The target is a proteinase inhibitor from a flowering plant, or possibly one domain of it.

Target sequence: MSGPHCFGKQAWPELLGEKAEVAKETIERENPSVRARFIKQGHYRTMDYRCDRVWVWTTEGQTGVVVEVPKVG

The site spans the strand from Arg35 to Lys40, the loop from His43 to Asp52, and neighbours such as Pro4, Trp55 and Gln62, mixing arginines with aromatic side chains and exposed backbone. The binder is an antibody Fv.

Starting design: VH: QVQLVQSGAEVKKPGSSVKVSCKASGYTFSDFELHWVRQAPGQGLEWMGVILISSGDPDYNQRFKGRVTITADESTSTAYMELSSLRSEDTAVYYCARQKDYVDFLAYWGQGTLVTVSS VL: DIVMTQTPLSLSVTPGQPASISCRSSRSLLNIRGNNQLHWYLQKPGQSPQLLIYKASNRNIGVPDRFSGSGSGTDFTLKISRVEAEDVGVYYCSQKYQELETFGQGTKLEIK

Predicted starting complex, target first:
């Protein structure tokens, strides 16, 4: 069965522990087809899957540090 | 009952700004996103942007880049959309809307706010 | 951007008769999990849009079963098996395959 395909880099394990702003800049530079979306740890995201989005869990929302490996989805 | 109640109609001059509010009730405000969609008279729907309440993280339709600012105040359960440098083509009804549960389609809509920009 | 094209743009229907609205997208809306990110809204006169169908074929709560959605990929259809007076309004398809939601131009349904 043919499904949609996401292009470019799909995960950023190297950004774990990085500052939120640096992570967003890096993700969007390395894959121009995605937008990084900050979510504060302990909160939920939508359960849908999209190729144009990278959820970035951080300690303080738009600030703080990355607490999970950012991945496309 | 999920409710989204918006501020009243506004008449603005070209070049000014407008800030529309959307007060939410009936759910935990920080658990969801709020979207803004507008509709010019006699026209279809145009998505403007979204804010994830818990982080305050907005994302915008690039057509409005630099002119739209979406914010939220958790203490009052209120989201705001501010549109600057208004033009006559910005005359529209502006809606706030929330997704259904934790999925990304808009099930709950505010009543709409007419913004008229007259030269 | 993903362009959504609706046909027809206007329908005039005798009460009790069926109606069918087509929506085409400029790219496939089928995501990697096998779900079509295609939704249908109805905007009744003087009202805010209301969700009718999500993910191509799922009726939202409270939507009568005379409404059905079908299709996959780029071609989608909304059907009303027996049109009633309360069905008057403008029907929009939308895609949320991307964060940038885009809508069809709308199909105005009127009663003859």
């Amino acid at each position: 069965m043919s499904g949609p395909h996401c292009f470019g880099k799909q995960a950023w394990p190297e950004l774990l522990g990085e500052k939120a702003e640096v992570a967003k800049e890096t993700i969007e530079r390395e894959n121009p087809s995605v937008r990084a979306r900050f979510i504060k740890q302990g909160h939920y995201r939508t359960m849908d899957y999209r190729c144009d989005r990278v959820w970035v869990w951080t300690t303080e929302g738009q600030t703080g540090v990355v607490v999970e490996v950012p991945k496309v989805g | 009952q999920v409710q989204l109640v918006q501020s009243g109609a506004e008449v603005k001059k070209p070049g000014s700004s407008v800030k529309v509010s959307c007060k939410a009730s009936g759910y935990t405000f920080s658990d969801f996103e709020l979207h803004w969609v507008r509709q010019a008279p006699g026209q279809g729907l145009e998505w403007m942007g979204v804010i994830l309440i818990s982080s305050g993280d907005p994302d915008y339709n690039q057509r409005f880049k630099g002119r739209v600012t979406i914010t939220a105040d958790e203490s009052t359960s209120t989201a705001y959309m501010e549109l600057s440098s208004l033009r006559s083509e910005d005359t529209a009804v502006y809606y706030c809307a929330r997704q259904k549960d934790y999925v990304d389609f808009l099930a709950y809509w505010g009543q709409g706010t007419l913004v008229t920009v007259s030269s | 951007d993903i362009v959504m094209t609706q046909t027809p743009l206007s329908l005039s229907v005798t009460p009790g008769q069926p109606a069918s609205i087509s929506c085409r997208s400029s790219r496939s809306l089928l995501n990697i999990r096998g779900n079509n990110q295609l939704h249908w809204y109805l905007q009744k006169p003087g009202q805010s849009p209301q969700l009718l169908i999500y993910k191509a074929s799922n009726r939202n709560i409270g939507v009568p079963d005379r409404f059905s959605g079908s299709g996959s990929g780029t071609d989608f259809t909304l059907k009303i098996s027996r049109v009633e007076a309360e069905d008057v309004g403008v029907y929009y398809c939308s895609q949320k395959y991307q964060e940038l939601e885009t809508f069809g131009q709308g199909t105005k349904l009127e009663i003859k």

Binder residues carry H: (heavy) or L: (light) and are numbered sequentially along each chain; target residues have no prefix. All structures and effects on binding are computed from modelled interfaces, not measured.

## Variant 1

H:Ser54 to Gly, H:Asp57 to Asn and L:Arg33 to Val enter together. In CDR-H2, the serine rests against His43, while the aspartate pairs with Arg37 and hydrogen-bonds to the strand backbone. The CDR-L1 arginine contacts Tyr49 and the Met47 backbone.

These mutations are predicted to be highly detrimental to binding. No reliable pose emerges, so the cost cannot be divided among them.

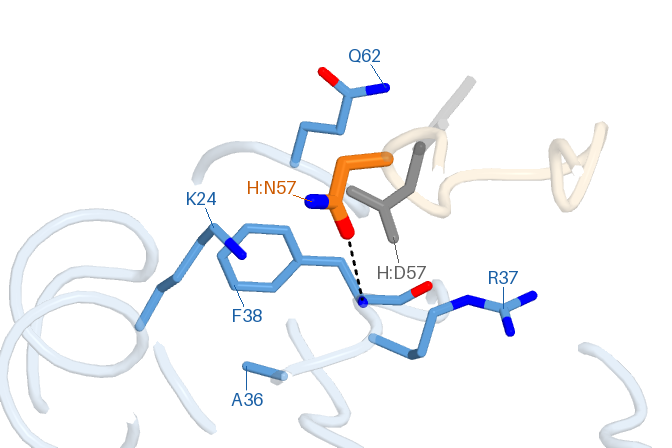
H:Asp57 to Asn near Arg37, Phe38 and Gln62, with the old side chain gray, the new one orange and target residues blue. Throughout, dashed lines are the polar contacts of just the one model drawn; a bond that most other predictions lack is treated as absent in the text.

## Variant 2

L:Asn31 to Gln lengthens a CDR-L1 amide that only grazes Pro4 and Tyr49.

The predicted outcome is essentially no change, and the starting design stays. Glutamine lies against Tyr49 and hydrogen-bonds to its backbone, but L:Arg33 loses its bond to Met47, which may cancel the gain.

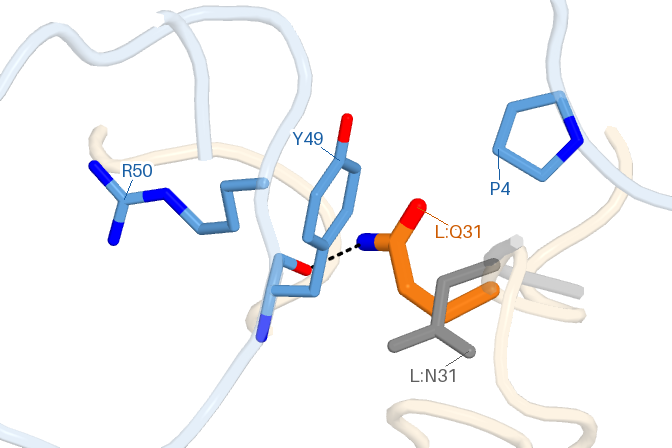
L:Asn31 to Gln beside Pro4, Tyr49 and Arg50.

## Variant 3

H:Ser55 to Ile is paired with L:Glu99 to Tyr. The serine hydrogen-bonds to the Phe38 backbone and sits against Gly61; the CDR-L3 glutamate bridges Arg37 and Arg50.

This binder is predicted to fall far short of the working design. It has no dependable pose; losing either the hydroxyl or the negative charge could be responsible.

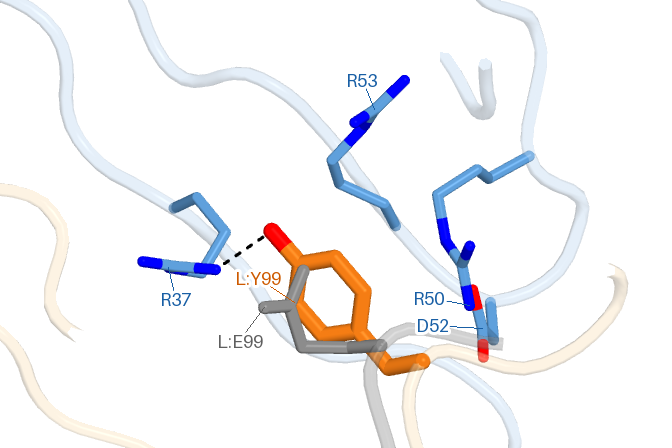
L:Glu99 to Tyr near Arg37, Arg50 and Asp52.

## Variant 4

H:Ser54 to Thr adds a methyl group to the residue touching His43.

The computed verdict is strongly destabilizing, with no credible pose. Since the hydroxyl survives, the likely problem is too little room for a branched side chain.

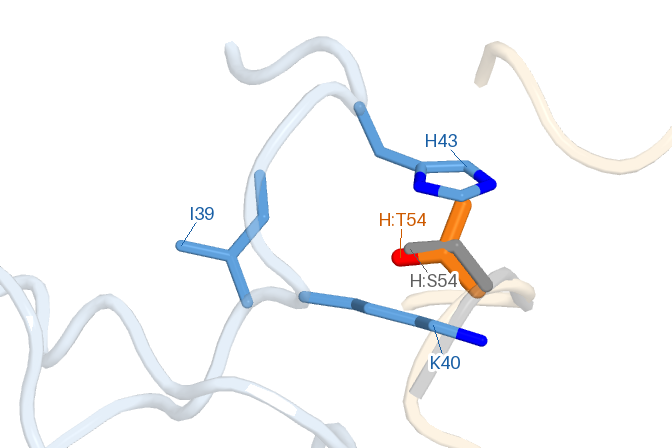
H:Ser54 to Thr beside Ile39, Lys40 and His43.

## Variant 5

H:Glu33 to Arg reverses a CDR-H1 charge that forms a salt bridge with Arg37.

Upon this mutation, the complex is predicted to form far less readily. No trustworthy pose remains, plausibly because a long, positive side chain now faces an arginine-rich surface.

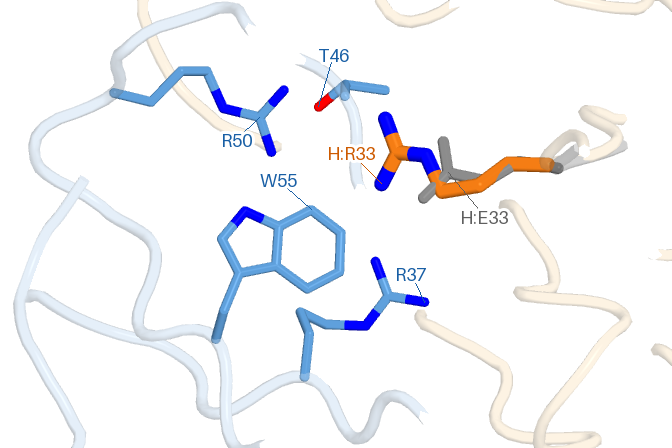
H:Glu33 to Arg, laid onto the earlier design's pose, near Arg37, Arg50 and Trp55.

## Variant 6

The mutations are H:Gly56 to Ile, L:Ile32 to Pro and L:Asn60 to His. The glycine's backbone bonds to Gln62, the isoleucine packs against Pro4 and Tyr49, and the CDR-L2 asparagine has no lasting contact.

This variant is predicted to bind much better and becomes the working design. H:Ile56 keeps the backbone bond, L:Pro32 adds Cys51 to its partners, and L:His60 stays clear. Elsewhere, H:Leu52 shifts from Ile39 to Arg37 and Trp55, and H:Asp59 gains a salt bridge to Arg37 while H:Asp104 loses its bridge to Arg50. Proline may stiffen CDR-L1 against a nonpolar patch, but no mutation can be credited alone.

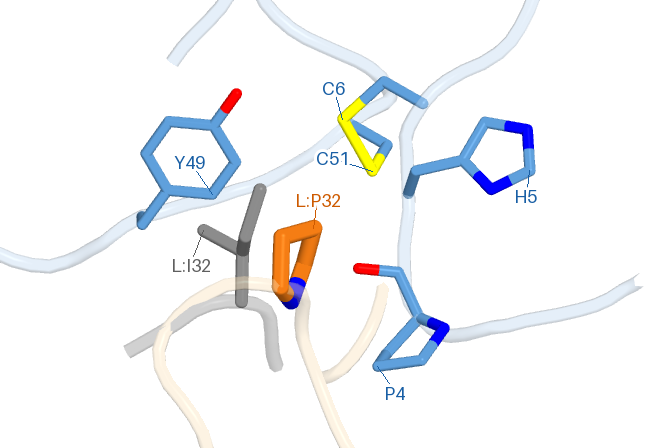
L:Ile32 to Pro beside Pro4, Tyr49 and Cys51.

## Variant 7

H:Asp31 to Val accompanies H:Ser54 to Trp. The aspartate lies against Tyr44, and the serine now bonds to the Lys40 backbone as well as touching His43.

Together they are expected to harm binding severely. Valine still meets Tyr44, but tryptophan turns to Phe38, Ile39 and Trp55, and H:Ser55 loses its hold on Phe38 and Gly61. The indole probably displaces the loop, consistent with tight space at H:54.

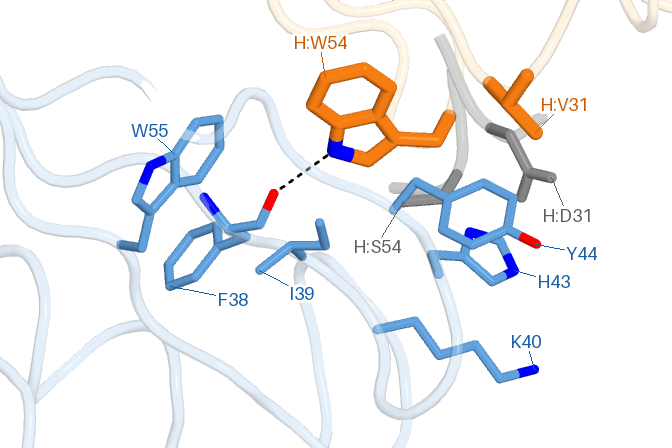
H:Ser54 to Trp and H:Asp31 to Val near Ile39, His43, Tyr44 and Trp55.

## Variant 8

H:Leu52 to Phe comes with L:Tyr97 to Phe. The leucine packs against Arg37 and Trp55, while the tyrosine skims Arg50, Cys51 and Asp52.

The modelled result is a large loss of engagement. H:Phe52 keeps the same partners and L:Phe97 remains peripheral, so the contacts do not explain it.

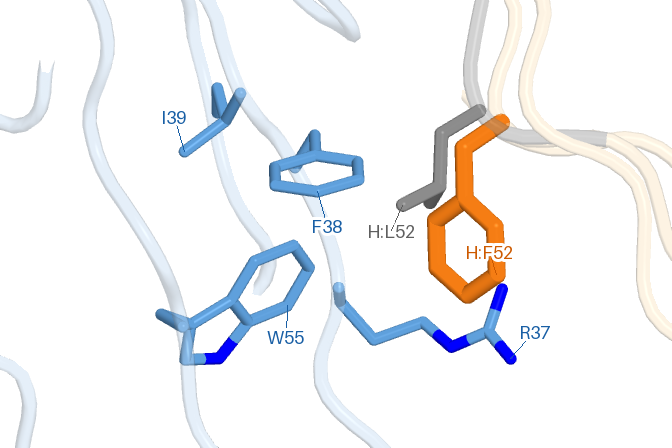
H:Leu52 to Phe beside Arg37, Ile39 and Trp55.

## Variant 9

This variant combines H:Asp31 to Tyr, H:Val50 to Leu and H:Asp57 to Asn. The old residues respectively touch Tyr44, brush Arg37, and grip Arg37, Phe38 and Gln62.

It is predicted to underperform the working design badly. Tyrosine and leucine keep their predecessors' contacts, but asparagine loses the salt bridge and hydrogen bonds, and H:Ser55 no longer packs against Phe38 or Gly61. A loosened CDR-H2 is the likely cause.

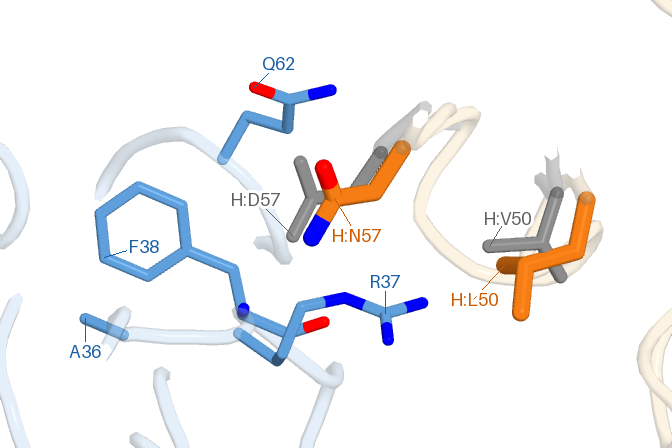
H:Asp57 to Asn and H:Val50 to Leu near Arg37, Phe38 and Gln62.

## Variant 10

H:Ser54 to Arg, H:Val103 to Glu and L:Arg33 to Leu alter residues that meet Lys40 and His43, graze Thr46 from CDR-H3, and rest on Tyr49, respectively.

The predicted verdict is heavily destabilizing, and no pose is reliable. Crowding at H:54 could suffice, though the other mutations may contribute.

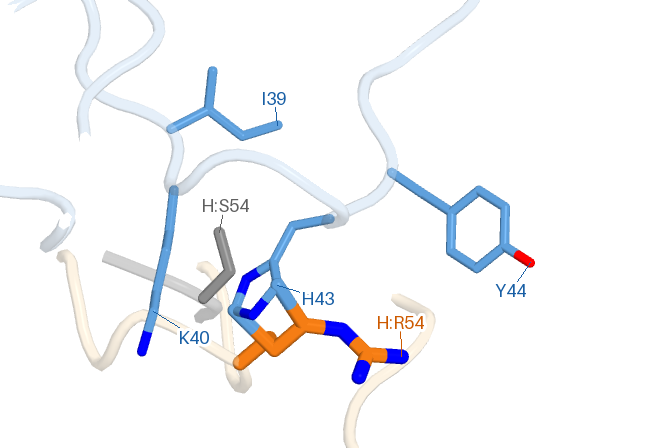
H:Ser54 to Arg near Lys40, His43 and Tyr44.

## Variant 11

H:Leu52 to Tyr joins H:Gln99 to Ser and H:Val103 to Tyr. The leucine contacts Arg37 and Trp55; the glutamine packs against Thr46, which the valine just reaches.

With these mutations, the complex is expected to form much less readily. H:Tyr52 keeps its partners, serine loses Thr46, and H:Tyr103 gains nothing. H:Asp57 loses its hydrogen bonds to Arg37 and Phe38, perhaps because a ring at H:52 unsettles the loop.

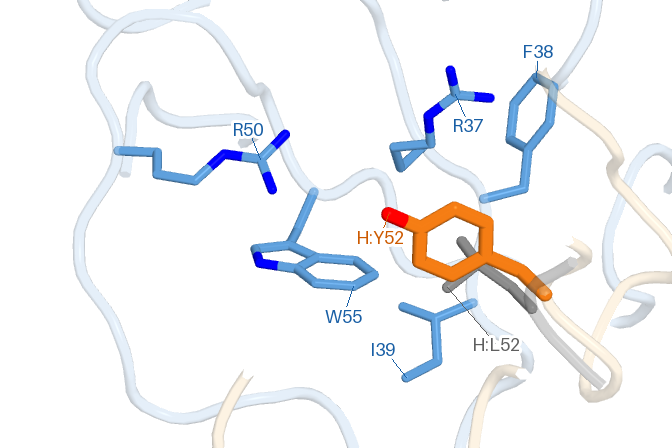
H:Leu52 to Tyr beside Arg37, Phe38 and Trp55.

## Variant 12

H:Leu52 to Ile changes only the branching of the side chain against Arg37 and Trp55.

The variant is predicted to bind better and is carried forward. Isoleucine keeps those contacts, and H:Ser55 now also meets Ile39. A compact, branched side chain may seat CDR-H2 more snugly than leucine or the rings tried here.

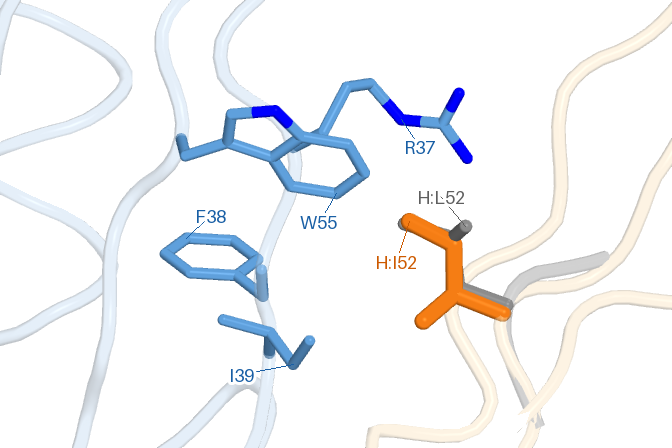
H:Leu52 to Ile beside Arg37, Ile39 and Trp55.

## Variant 13

L:Gln98 to Trp enlarges a CDR-L3 residue in light contact with Arg50 and Asp52.

The mutation is predicted to be very detrimental to binding. Tryptophan only brushes Asp52, while neighbouring L:Glu99 loses its salt bridges to Arg37 and Arg50. The bulk probably pushes that glutamate out of position.

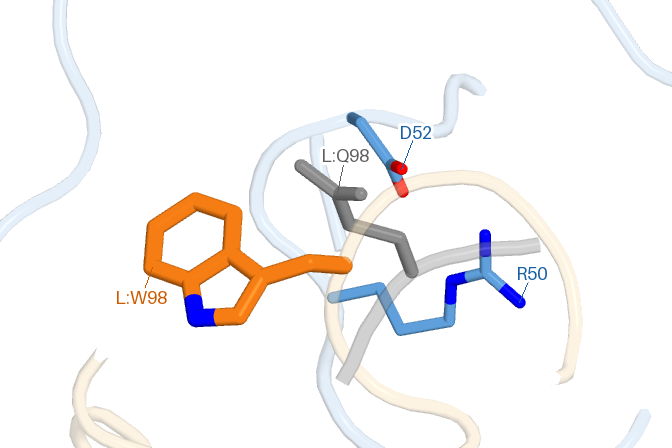
L:Gln98 to Trp near Arg50 and Asp52.

## Variant 14

H:Val103 to Tyr is combined with L:Tyr97 to Leu. The valine grazes Thr46, and the old tyrosine grazes Arg50 and Asp52.

The computed outcome is an improvement, and both mutations join the working design. H:Tyr103 packs against Met47 and Asp48, while L:Leu97 stays marginal. H:Asp104 gains bonds to Thr46, Asp48 and Arg53, although H:Ile52 leaves Trp55 and H:Gln99 leaves Thr46. Closer CDR-H3 packing may explain the gain, but the same tyrosine made no such contacts in variant 11, so context seems to matter.

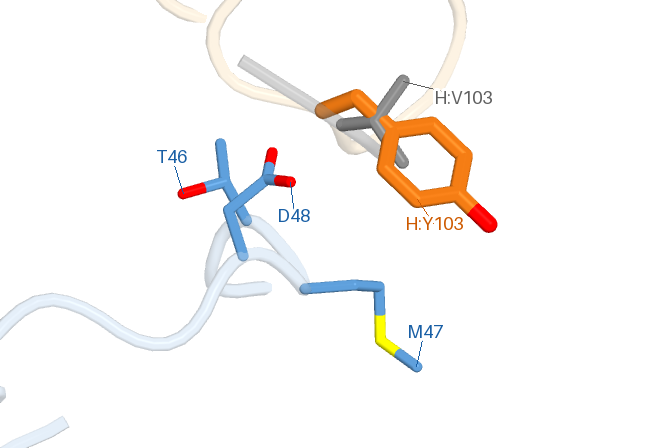
H:Val103 to Tyr beside Thr46, Met47 and Asp48.

## Variant 15

H:Ile56 to Tyr, H:Asp57 to Asn and L:Glu99 to Tyr are made together. The isoleucine's backbone bonds to Gln62; both acids pair with Arg37, and the glutamate also with Arg50.

This binder is predicted to trail the working design by far. The Gln62 bond persists, asparagine hydrogen-bonds to Arg37, and L:Tyr99 reaches Arg35. However, the acids' salt bridges vanish, as does that between H:Asp59 and Arg37. Neutral hydrogen bonds seem a poor substitute for charge here.

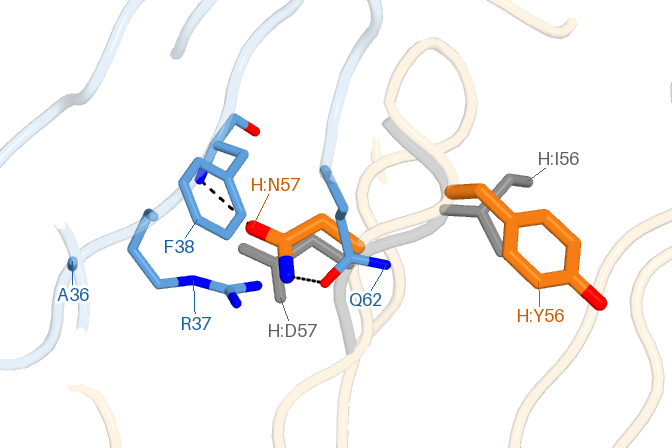
H:Asp57 to Asn and H:Ile56 to Tyr near Arg37, Phe38 and Gln62.

## Variant 16

H:Asp104 to Asn neutralizes a residue that bonds to Thr46 and bridges Arg50 and Arg53, yet sits close to the like-charged Asp48.

The modelled verdict is neutral for binding, so aspartate stays. Asparagine gives up the salt bridges and hydrogen-bonds to Asp48, which loses its pairing with L:Lys55. Relief of repulsion may offset the lost attraction.

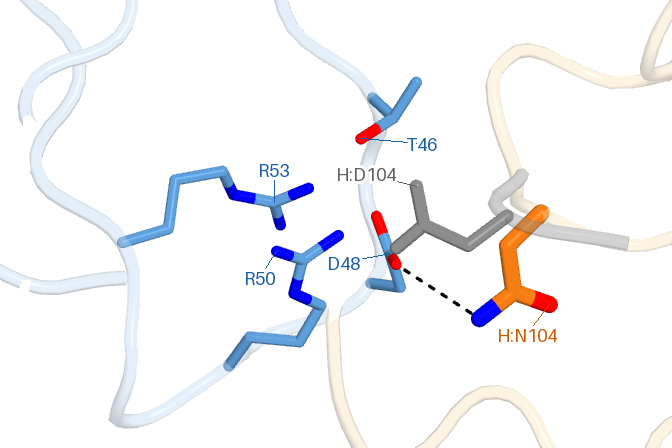
H:Asp104 to Asn among Thr46, Asp48, Arg50 and Arg53.

## Variant 17

H:Ile56 to Ser and L:Arg33 to Trp replace residues that contact Gln62 and Tyr49, respectively.

The complex is predicted to form far less readily. Serine keeps the backbone bond and tryptophan covers Asp48 and Tyr49, but H:Ser54 loses Lys40, H:Ser55 loses Ile39 and H:Tyr103 loses Asp48. Either mutation might shift the heavy-chain loops.

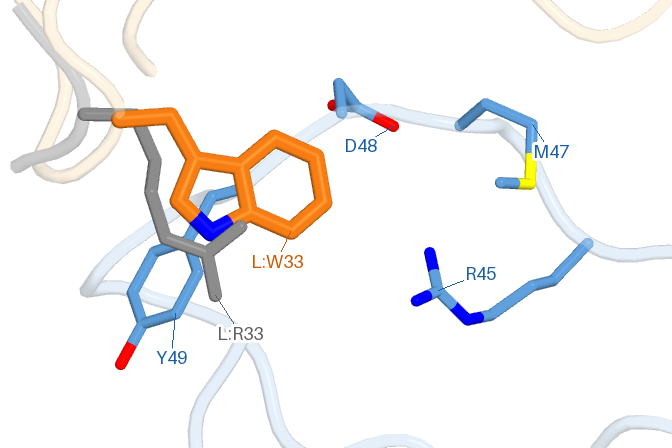
L:Arg33 to Trp near Met47, Asp48 and Tyr49.

## Variant 18

H:Ile56 to Asn is paired with L:Lys55 to Arg. The isoleucine bonds to Gln62 through its backbone, and the CDR-L2 lysine pairs with Asp48.

This variant is expected to bind worse and is set aside. Both interactions survive, leaving the decline unexplained by contacts.

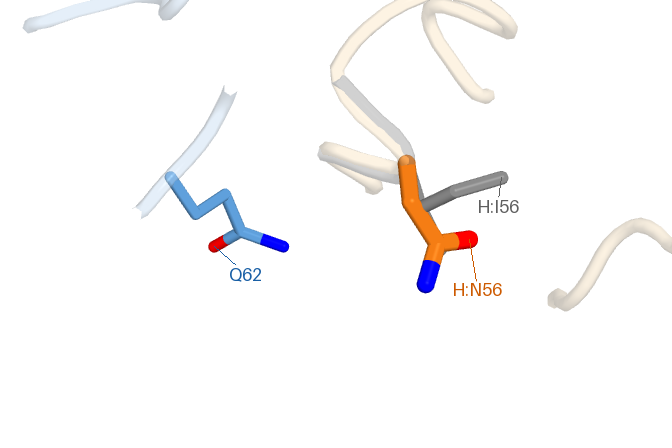
H:Ile56 to Asn beside Gln62.

## The final design

The best design is variant 14, predicted to bind far better than the start, with a confidently modelled interface. It carries H:Leu52 to Ile, H:Gly56 to Ile, H:Val103 to Tyr, L:Ile32 to Pro, L:Asn60 to His and L:Tyr97 to Leu.

Final design: VH: QVQLVQSGAEVKKPGSSVKVSCKASGYTFSDFELHWVRQAPGQGLEWMGVIIISSIDPDYNQRFKGRVTITADESTSTAYMELSSLRSEDTAVYYCARQKDYYDFLAYWGQGTLVTVSS VL: DIVMTQTPLSLSVTPGQPASISCRSSRSLLNPRGNNQLHWYLQKPGQSPQLLIYKASNRHIGVPDRFSGSGSGTDFTLKISRVEAEDVGVYYCSQKLQELETFGQGTKLEIK

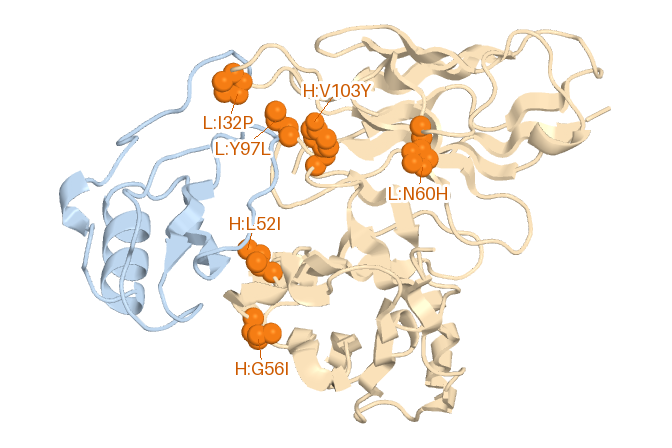
The final complex, with the target pale blue, the binder pale orange and side chains that differ from the start as orange spheres.

## What the target wants

The predictions favor acids at H:57, H:59 and L:99, facing Arg35, Arg37 and Arg50, although none was replaced alone. The charge at H:104, beside Asp48, appears dispensable. Along the strand, they favor serines at H:54 and H:55 for backbone hydrogen bonds, and isoleucine at H:52.

H:Tyr102 and H:Tyr103 cover Tyr44, Met47 and Asp48, while L:Pro32 and L:Arg33 meet Tyr49. H:Ile56, H:Tyr103 and L:Pro32 are supported only in combination with other mutations.

The predictions argue against even threonine at H:54, arginine at H:33, tryptophan at L:98 and, less directly, aromatic rings at H:52. They disfavor new contacts that come at the expense of the strand's hydrogen bonds or the charge pairing around Arg37.